# Mutating a nanobody against an AsnC family regulator

The nanobody covers a patch of helix, loop and strand on an AsnC family transcriptional regulator from *Celeribacter persicus*, a surface that mixes charged and nonpolar side chains. All structures here are computed, so every effect on binding is a prediction.

Target sequence: MTQSTYIRRLERLRKTGIVKTIREEVDWRALGYAVEVSLRITLDKTEPRAFDEFIASAREVPEVISIGTFLGRVDARLLVIARNMADYQRIYRDKILTLPHMTDIEALMQVATIKDSQSVPL

Starting nanobody: QVQLVESGGGLVRTGGSLRLSCAASGSILGRYQMKWYRQAPGLQREWIATITLGGRVYYASSVEGRFTGSRENEETVYLYLNNLEPEDTAVYYCEVRDFEEKKSYWGQGTQVTVSS

The two are predicted to dock like this:
Amino acid sequence: MTQSTYIRRLERLRKTGIVKTIREEVDWRALGYAVEVSLRITLDKTEPRAFDEFIASAREVPEVISIGTFLGRVDARLLVIARNMADYQRIYRDKILTLPHMTDIEALMQVATIKDSQSVPL
Amino acid sequence: QVQLVESGGGLVRTGGSLRLSCAASGSILGRYQMKWYRQAPGLQREWIATITLGGRVYYASSVEGRFTGSRENEETVYLYLNNLEPEDTAVYYCEVRDFEEKKSYWGQGTQVTVSS
Repeated sequence: MTQSTYIRRLERLRKTGIVKTIREEVDWRALGYAVEVSLRITLDKTEPRAFDEFIASAREVPEVISIGTFLGRVDARLLVIARNMADYQRIYRDKILTLPHMTDIEALMQVATIKDSQSVPL
Repeated sequence: QVQLVESGGGLVRTGGSLRLSCAASGSILGRYQMKWYRQAPGLQREWIATITLGGRVYYASSVEGRFTGSRENEETVYLYLNNLEPEDTAVYYCEVRDFEEKKSYWGQGTQVTVSS
């Protein structure tokens, strides 16, 4: 089983609601993914289909393990995993730059996780 | 140095067809997606098509079904203009955006004129 196939199986379980907590508890480094990059995406706002077409295309990228959408300057966030920096550069060139309707991309390399709470604060 | 050159414009009658080309130096079309824009006199520049690195093409609704984009290689893309109407008269530009440098490169444009 390839690691891309494993990631696709995890996404199916998350979409069905059977396994909600694995999505937030999977240690990608233990699965051989040493690089994690958050991509902040700005889309062409003059395109009425930009959002739907971007999301549909981004969902097909196996190394994109999370897609968030926003109201504000940044329209979407992609969480990309890779085995190493060379693998990340290949994924970025071959699979991210092929996504439609982008006007800006900002890559944020995660350095550390300072807090990761599952509790609702009061 | 990035250079983009559009060509293939001209004068055609309503209902006619043209093929536009965008040639890029340094194989930049192999690294970045390319967009086609047009600008009629007195109007703002209008996006009309995006040719992604994977070869998939997205179109503005105003031209969908009539225009077809394609990638020839890492240096050349085409835009096939079919069933042209006088409203398609404009200067047509290709653009490439470098996301790392946050910079857009434009060609000088090629004139398309559609007569009645």

Numbering is sequential along each chain. The nanobody's CDR2 reaches from the helix bearing target Arg49 and Glu60 to the loop at target Leu97 to Pro100, which CDR1 also meets. CDR3 lies against the strand at target Thr103 to Ile105. Below, residues belong to the nanobody unless marked as the target's, and the starting design is the first lead.

## Trial 1: Leu53Lys/Glu100Phe

If the nanobody carries Leu53Lys/Glu100Phe, it is predicted to bind about as strongly. Lys53 keeps leucine's contact with target Leu97, and adds a salt bridge to target Asp94 and a hydrogen bond to the backbone of target Arg93. The cost of desolvating lysine may offset these gains. Position 100 has no steady contact either way.

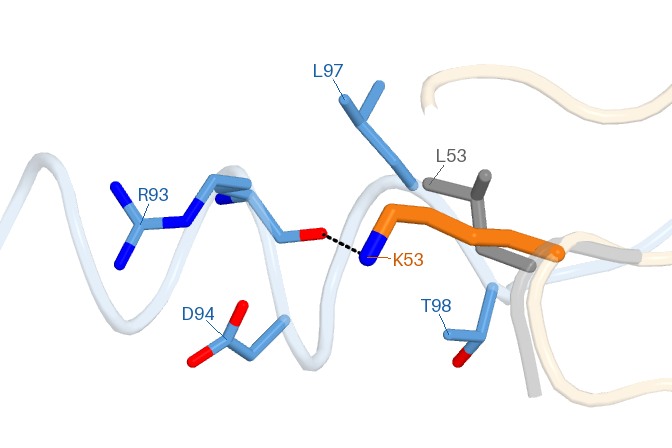
Leu53Lys near target Arg93, Asp94, Leu97 and Thr98, with the old side chain gray, the new orange and target residues blue. These views use one predicted model apiece and draw its polar contacts as dashes; only those that persist from model to model count as bonds in the text.

## Trial 2: Leu53Gln/Arg97Gln

Relative to the current lead, Leu53Gln/Arg97Gln makes a poorer predicted binder. In the lead, Leu53 rests against target Leu97, and Arg97 hydrogen-bonds to the backbone of target Thr103. Glutamine is more polar than leucine and shorter than arginine, but the variant cannot be placed reliably, so its contacts are unknown.

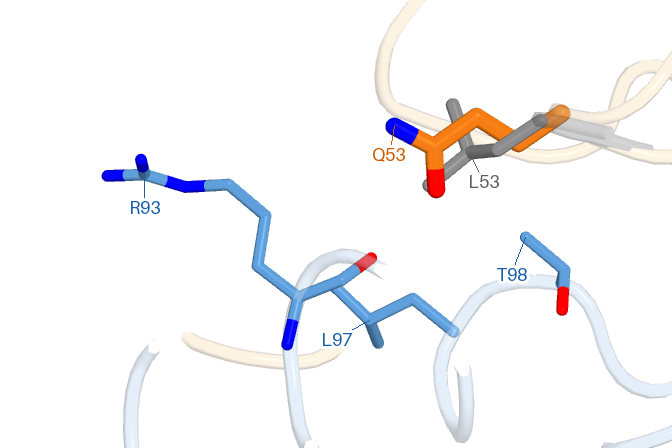
Leu53Gln near target Arg93, Leu97 and Thr98.

## Trial 3: Arg31Phe/Gln33Leu/Lys35Phe/Gly54Tyr

Arg31Phe/Gln33Leu/Lys35Phe/Gly54Tyr is expected to weaken binding. Leucine cannot reproduce Gln33's hydrogen bonds to the backbone of target Leu97 and Leu99, and three lightly engaged positions acquire bulky rings. Crowding is plausible, though no dependable complex emerges to show it.

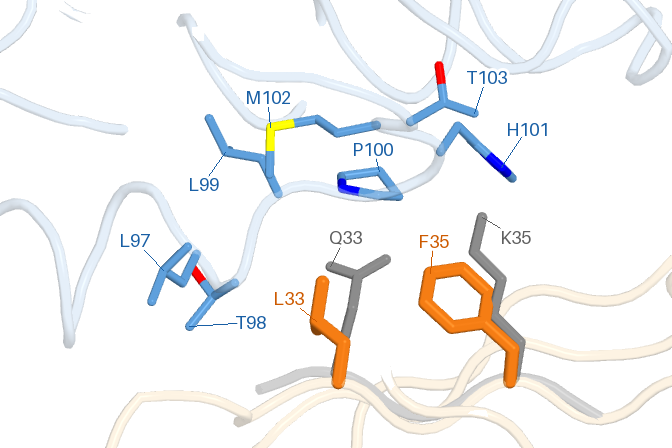
Gln33Leu/Lys35Phe, overlaid on the lead's pose, near target Leu97 through Thr103.

## Trial 4: Lys35Arg/Phe99Thr

With Lys35Arg/Phe99Thr, the nanobody is predicted to bind less strongly. Lys35 only grazes the target, whereas Phe99 in CDR3 spreads across target Leu97 and Met102 through Ile105. Threonine is probably too small to cover that patch, although the variant's placement is uncertain.

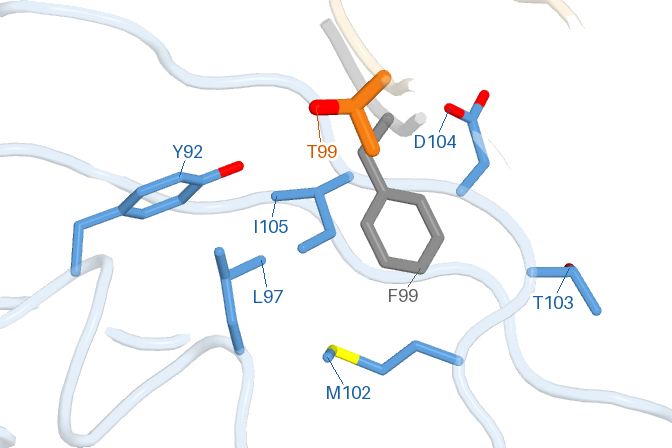
Phe99Thr, overlaid on the lead's pose, near target Leu97, Met102 and Ile105.

## Trial 5: Gly54Ser/Tyr58Ala/Tyr59Glu/Phe99Ala

Compared with the current lead, Gly54Ser/Tyr58Ala/Tyr59Glu/Phe99Ala gives a poorer predicted binder. The alanines remove both the Phe99 ring and the Tyr58 ring, which lies on target Glu53 and Pro100. Lost packing is a likely cause, but the model settles on no clear arrangement.

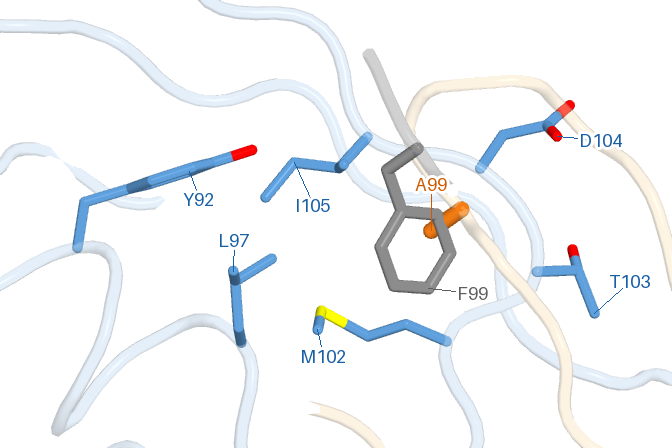
Phe99Ala near target Leu97, Met102 and Ile105.

## Trial 6: Tyr59His/Arg97Glu/Phe99Tyr/Lys102His

Tyr59His/Arg97Glu/Phe99Tyr/Lys102His is expected to reduce binding. The lead's Lys102 forms a salt bridge with target Asp104. Removing that charge and reversing Arg97's could turn attraction into repulsion, though the new contacts are unresolved.

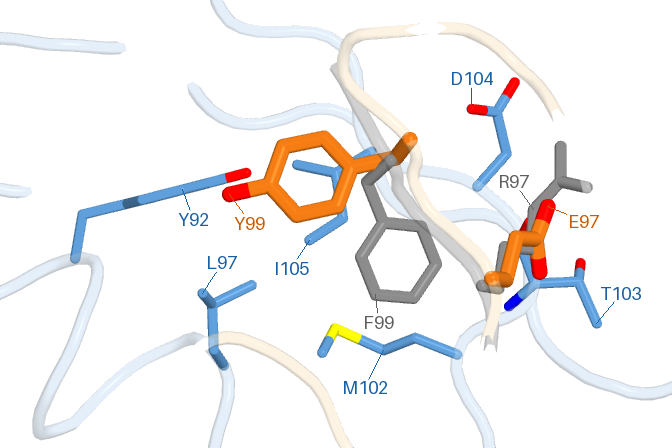
Phe99Tyr/Arg97Glu, overlaid on the lead's pose, near target Met102 through Ile105.

## Trial 7: Thr52Val/Tyr58Trp

If the nanobody takes Thr52Val/Tyr58Trp, it is predicted to bind far more strongly, and this variant becomes the current lead. Val52 keeps threonine's contact with target Thr98 but not target Pro100. Trp58 stays on target Glu53 and Pro100 while giving up a hydrogen bond to target Ser57. Elsewhere, Lys102 gains a hydrogen bond to the backbone of target Ile105. A broader ring and a less polar neighbor may suit this surface, but neither mutation is tested alone.

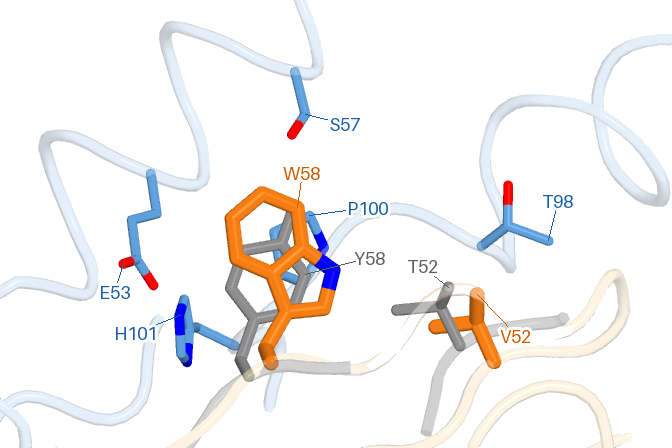
Tyr58Trp/Thr52Val near target Glu53, Ser57, Thr98 and Pro100.

## Trial 8: Gln33Pro/Met34Val/Gly54Asn/Glu100Asp

Relative to the current lead, Gln33Pro/Met34Val/Gly54Asn/Glu100Asp makes a better predicted binder, and all four carry forward. Asn54 gains contact with target Thr98, Leu53 settles against target Leu97, and Asp100 just reaches target Tyr92. Position 34 stays out of steady contact. Pro33 sacrifices glutamine's hydrogen bonds, perhaps compensating by stiffening CDR1.

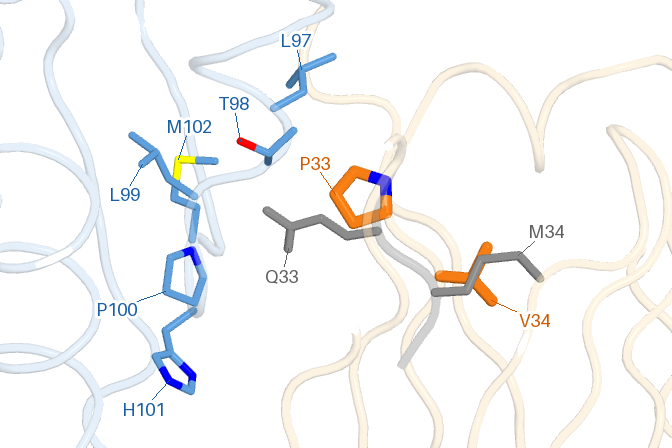
Gln33Pro/Met34Val near target Leu97 through Met102.

## Trial 9: Arg31Ser/Phe99Gln

Arg31Ser/Phe99Gln is expected to weaken binding. Position 31 is peripheral before and after. Gln99 hydrogen-bonds to the backbone of target Ile105, but its packing shrinks to that residue, suggesting that the bond cannot replace the ring's broad coverage.

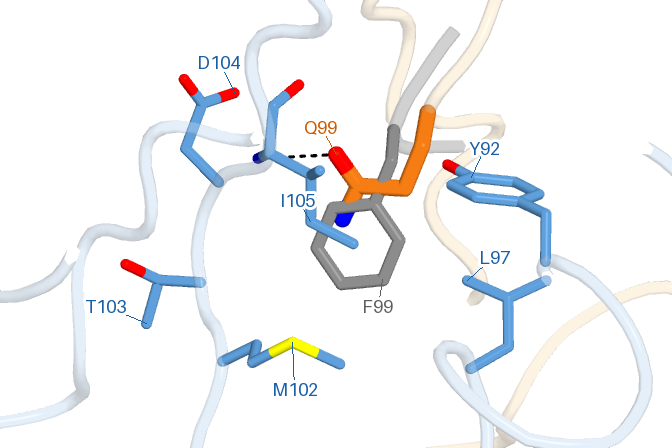
Phe99Gln near target Leu97, Met102 and Ile105.

## Trial 10: Trp58Tyr/Arg97Lys

With Trp58Tyr/Arg97Lys, the nanobody is predicted to bind less strongly. Tyr58 regains its hydrogen bond to target Ser57, and Lys97 preserves arginine's hydrogen bond to target Thr103 and salt bridge to target Asp104. The contacts do not explain the decline.

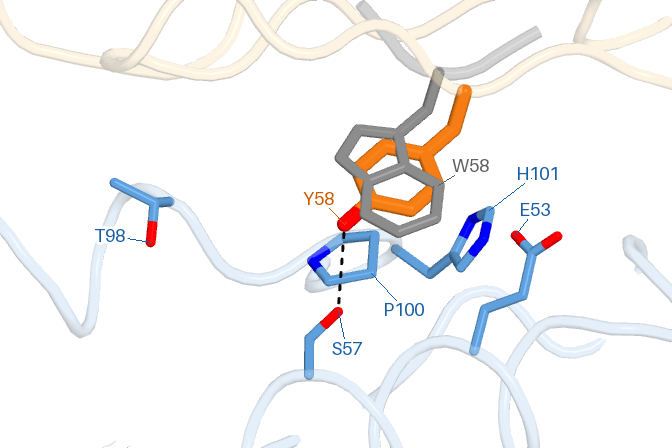
Trp58Tyr near target Glu53, Ser57 and Pro100.

## Trial 11: Val52Arg/Asn54His/Asp100Glu/Lys102Trp

Against the current lead, Val52Arg/Asn54His/Asp100Glu/Lys102Trp yields a far poorer predicted binder. A long, charged arginine replaces the valine touching target Thr98, and tryptophan cannot keep Lys102's salt bridge to target Asp104. Either could hurt, but no trustworthy geometry is available.

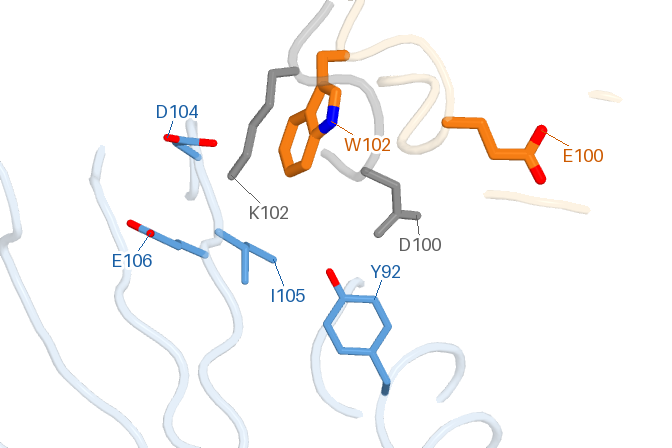
Lys102Trp/Asp100Glu near target Tyr92, Asp104 and Ile105.

## Trial 12: Gly30Phe/Arg97Tyr

Gly30Phe/Arg97Tyr is expected to lower affinity. Position 30 loses its backbone hydrogen bond to target Arg93, and Tyr97 merely brushes target Thr103 and Asp104. A neutral ring seems a poor substitute for a cation beside this acidic strand.

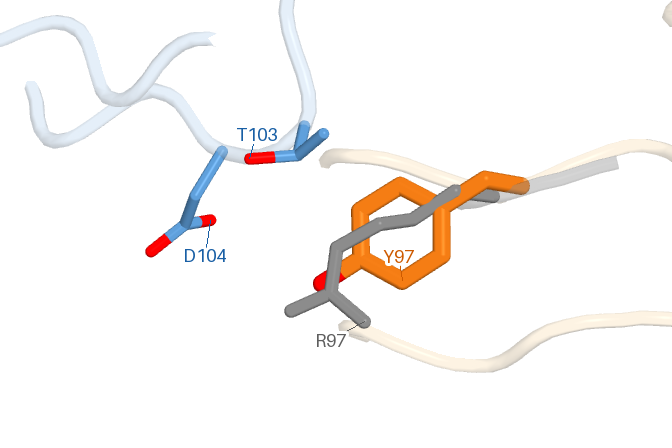
Arg97Tyr near target Thr103 and Asp104.

## Trial 13: Pro33Leu/Asn54Asp/Tyr59Phe/Arg97Gln

If given Pro33Leu/Asn54Asp/Tyr59Phe/Arg97Gln, the nanobody is predicted to bind far less strongly. Gln97 lacks the charge to pair with target Asp104, while Asp54 introduces one where asparagine meets target Thr98. Both are possible causes, as the binding mode is uncertain.

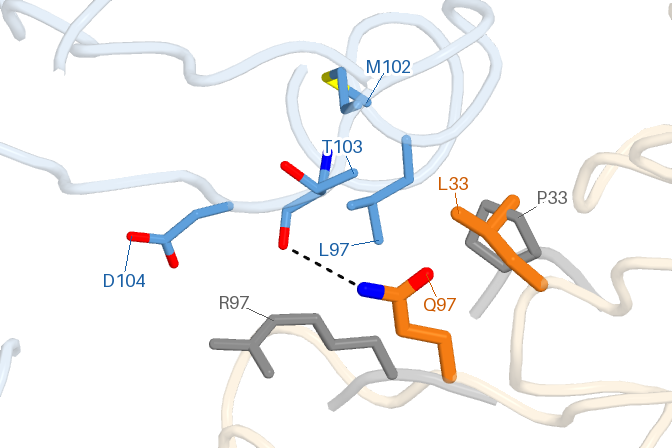
Arg97Gln/Pro33Leu near target Leu97, Thr103 and Asp104.

## Trial 14: Leu53Trp/Phe99Val

Relative to the current lead, Leu53Trp/Phe99Val makes a weaker predicted binder. Trp53 leaves target Leu97 for target Arg93 and Asp94, and the short Val99 misses target Leu97 and Met102. Lys102's salt bridge and Asn54's packing also disappear. These losses apparently outweigh new packing by Arg97 and Asp100.

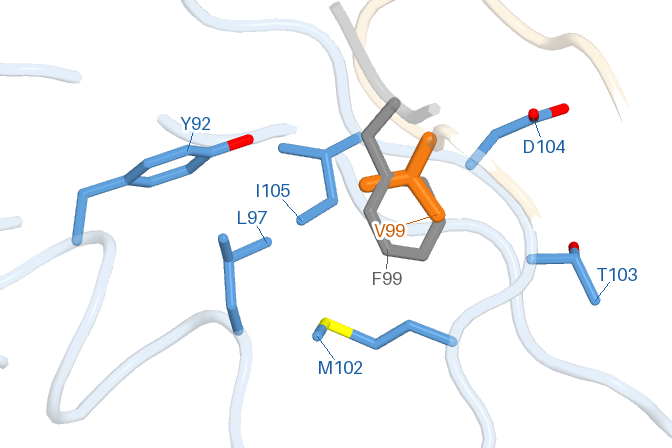
Phe99Val near target Leu97, Met102 and Ile105.

## Trial 15: Val52Leu/Leu53Val/Trp58Tyr/Tyr59Trp

Val52Leu/Leu53Val/Trp58Tyr/Tyr59Trp is expected to weaken binding greatly. Leu52 still meets target Thr98, and Trp59 retains the backbone hydrogen bond to target Arg49. However, Val53 loses target Leu97, the ring at 58 shrinks, and Arg31 approaches the like-charged target Arg93. These shifts may explain only part of so large a drop.

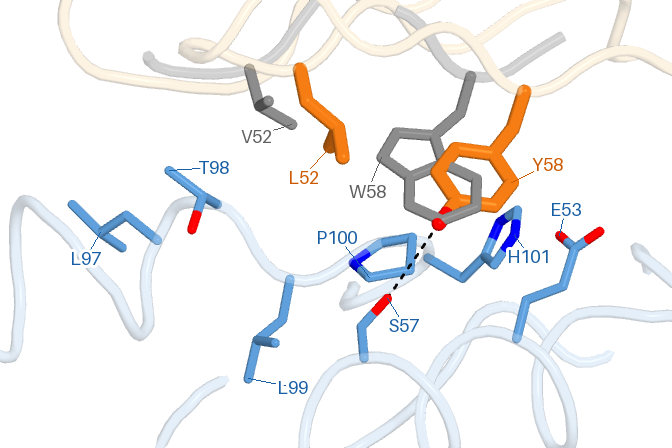
Trp58Tyr/Val52Leu near target Glu53, Ser57, Thr98 and Pro100.

## Trial 16: Leu53Gly/Val57Thr

With Leu53Gly/Val57Thr, the nanobody is predicted to bind more strongly and becomes the current lead. Gly53 gives up target Leu97 and only skims target Thr98, while position 57 still has no steady contact. The gains lie elsewhere: Pro33 packs against target Leu97, Asp100 against target Tyr92, and Arg56 forms a salt bridge with target Glu60. Removing leucine may let the loops seat more closely, though Thr57 could also contribute.

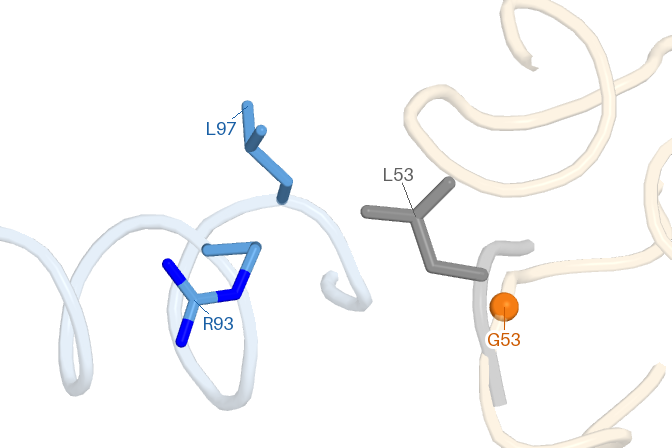
Leu53Gly near target Arg93 and Leu97.

## Trial 17: Gly53Pro/Asn54Gly/Arg56Ser/Phe99Leu

Compared with the current lead, Gly53Pro/Asn54Gly/Arg56Ser/Phe99Leu gives a far poorer predicted binder. Pro53 takes over position 54's packing on target Thr98, but Ser56 loses the bridge to target Glu60 and Leu99 no longer reaches target Asp104. Pro33 loosens from target Leu97, and Lys35 trades a hydrogen bond to target Met102 for a salt bridge to target Asp44, suggesting a wider shift.

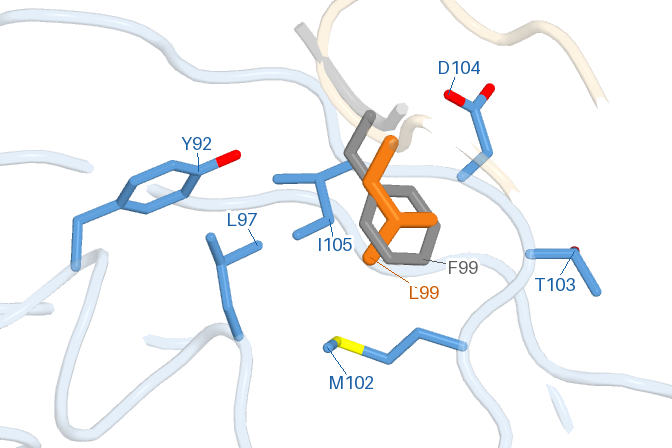
Phe99Leu near target Leu97 and Met102 through Ile105.

## Trial 18: Gly53Thr/Asp100Tyr

Gly53Thr/Asp100Tyr is expected to weaken binding. Thr53 makes only glancing contacts, while Tyr100 loses aspartate's hydrogen bond and packing with target Tyr92. A short acceptor probably suits that tyrosine better than a large ring does.

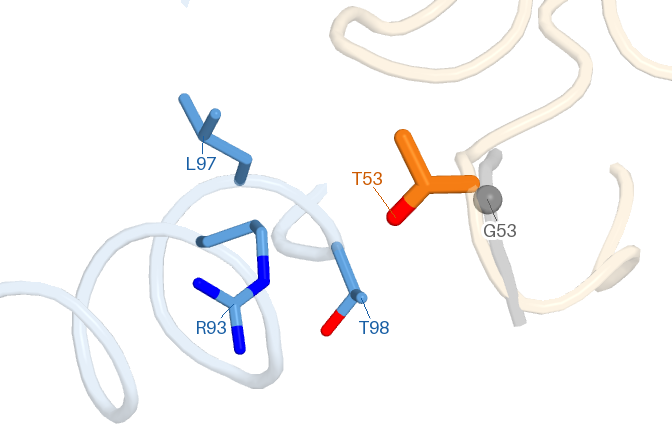
Gly53Thr near target Arg93, Leu97 and Thr98.

## Trial 19: Tyr32Asp/Gly53Ser/Asn54Trp/Tyr59Lys

If the nanobody carries Tyr32Asp/Gly53Ser/Asn54Trp/Tyr59Lys, it is predicted to bind far less strongly. A charge replaces the Tyr32 ring lying on target Leu97, and Trp54 may crowd target Thr98. Without a reliable model of the complex, both explanations remain tentative.

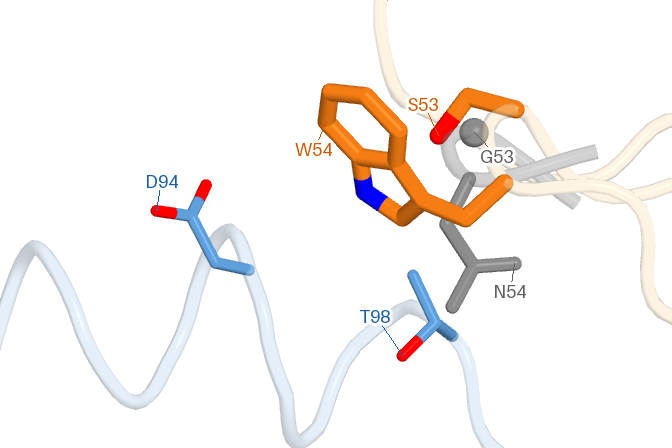
Asn54Trp/Gly53Ser, overlaid on the lead's pose, near target Asp94 and Thr98.

## The resulting design

The best design is the lead from trial 16, predicted to bind far better than the start. It carries Gln33Pro/Met34Val/Thr52Val/Leu53Gly/Gly54Asn/Val57Thr/Tyr58Trp/Glu100Asp.

Final nanobody: QVQLVESGGGLVRTGGSLRLSCAASGSILGRYPVKWYRQAPGLQREWIATIVGNGRTWYASSVEGRFTGSRENEETVYLYLNNLEPEDTAVYYCEVRDFDEKKSYWGQGTQVTVSS

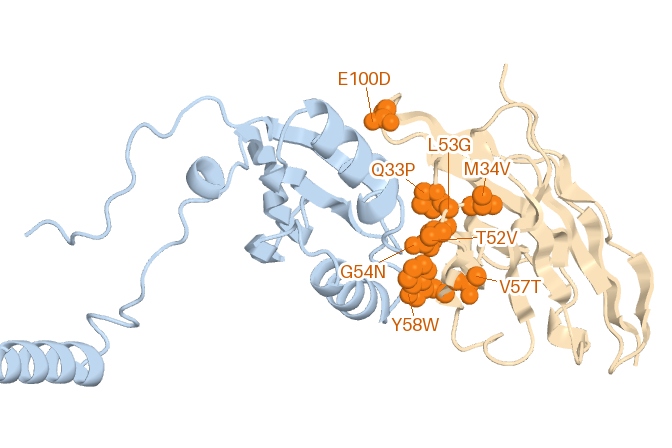
The final complex, with the target pale blue, the nanobody pale orange and mutated side chains as orange spheres.

## What this target wants

The predictions favor two aromatic anchors: Phe99 across target Leu97 and Met102 through Ile105, and Trp58 on target Glu53 and Pro100. Tyr32 and Pro33 also cover target Leu97, while compact Val52 and Asn54 meet target Thr98, with glycine between them.

Polar contacts surround this core. Positive Arg97 and Lys102 pair with target Asp104 and bond to the strand's backbone, as Lys35 does to the backbone of target Met102. Arg56 pairs with target Glu60, and Asp100 bonds to target Tyr92. Glu64 and the Tyr59 backbone hold target Arg49, and framework Trp47 rests on target Glu47 and His101.

The predictions disfavor replacing Phe99, shrinking Trp58, removing positive charge at 56, 97 or 102, and placing rings at 54. Because every trial combines mutations, these preferences are inferred from patterns across variants.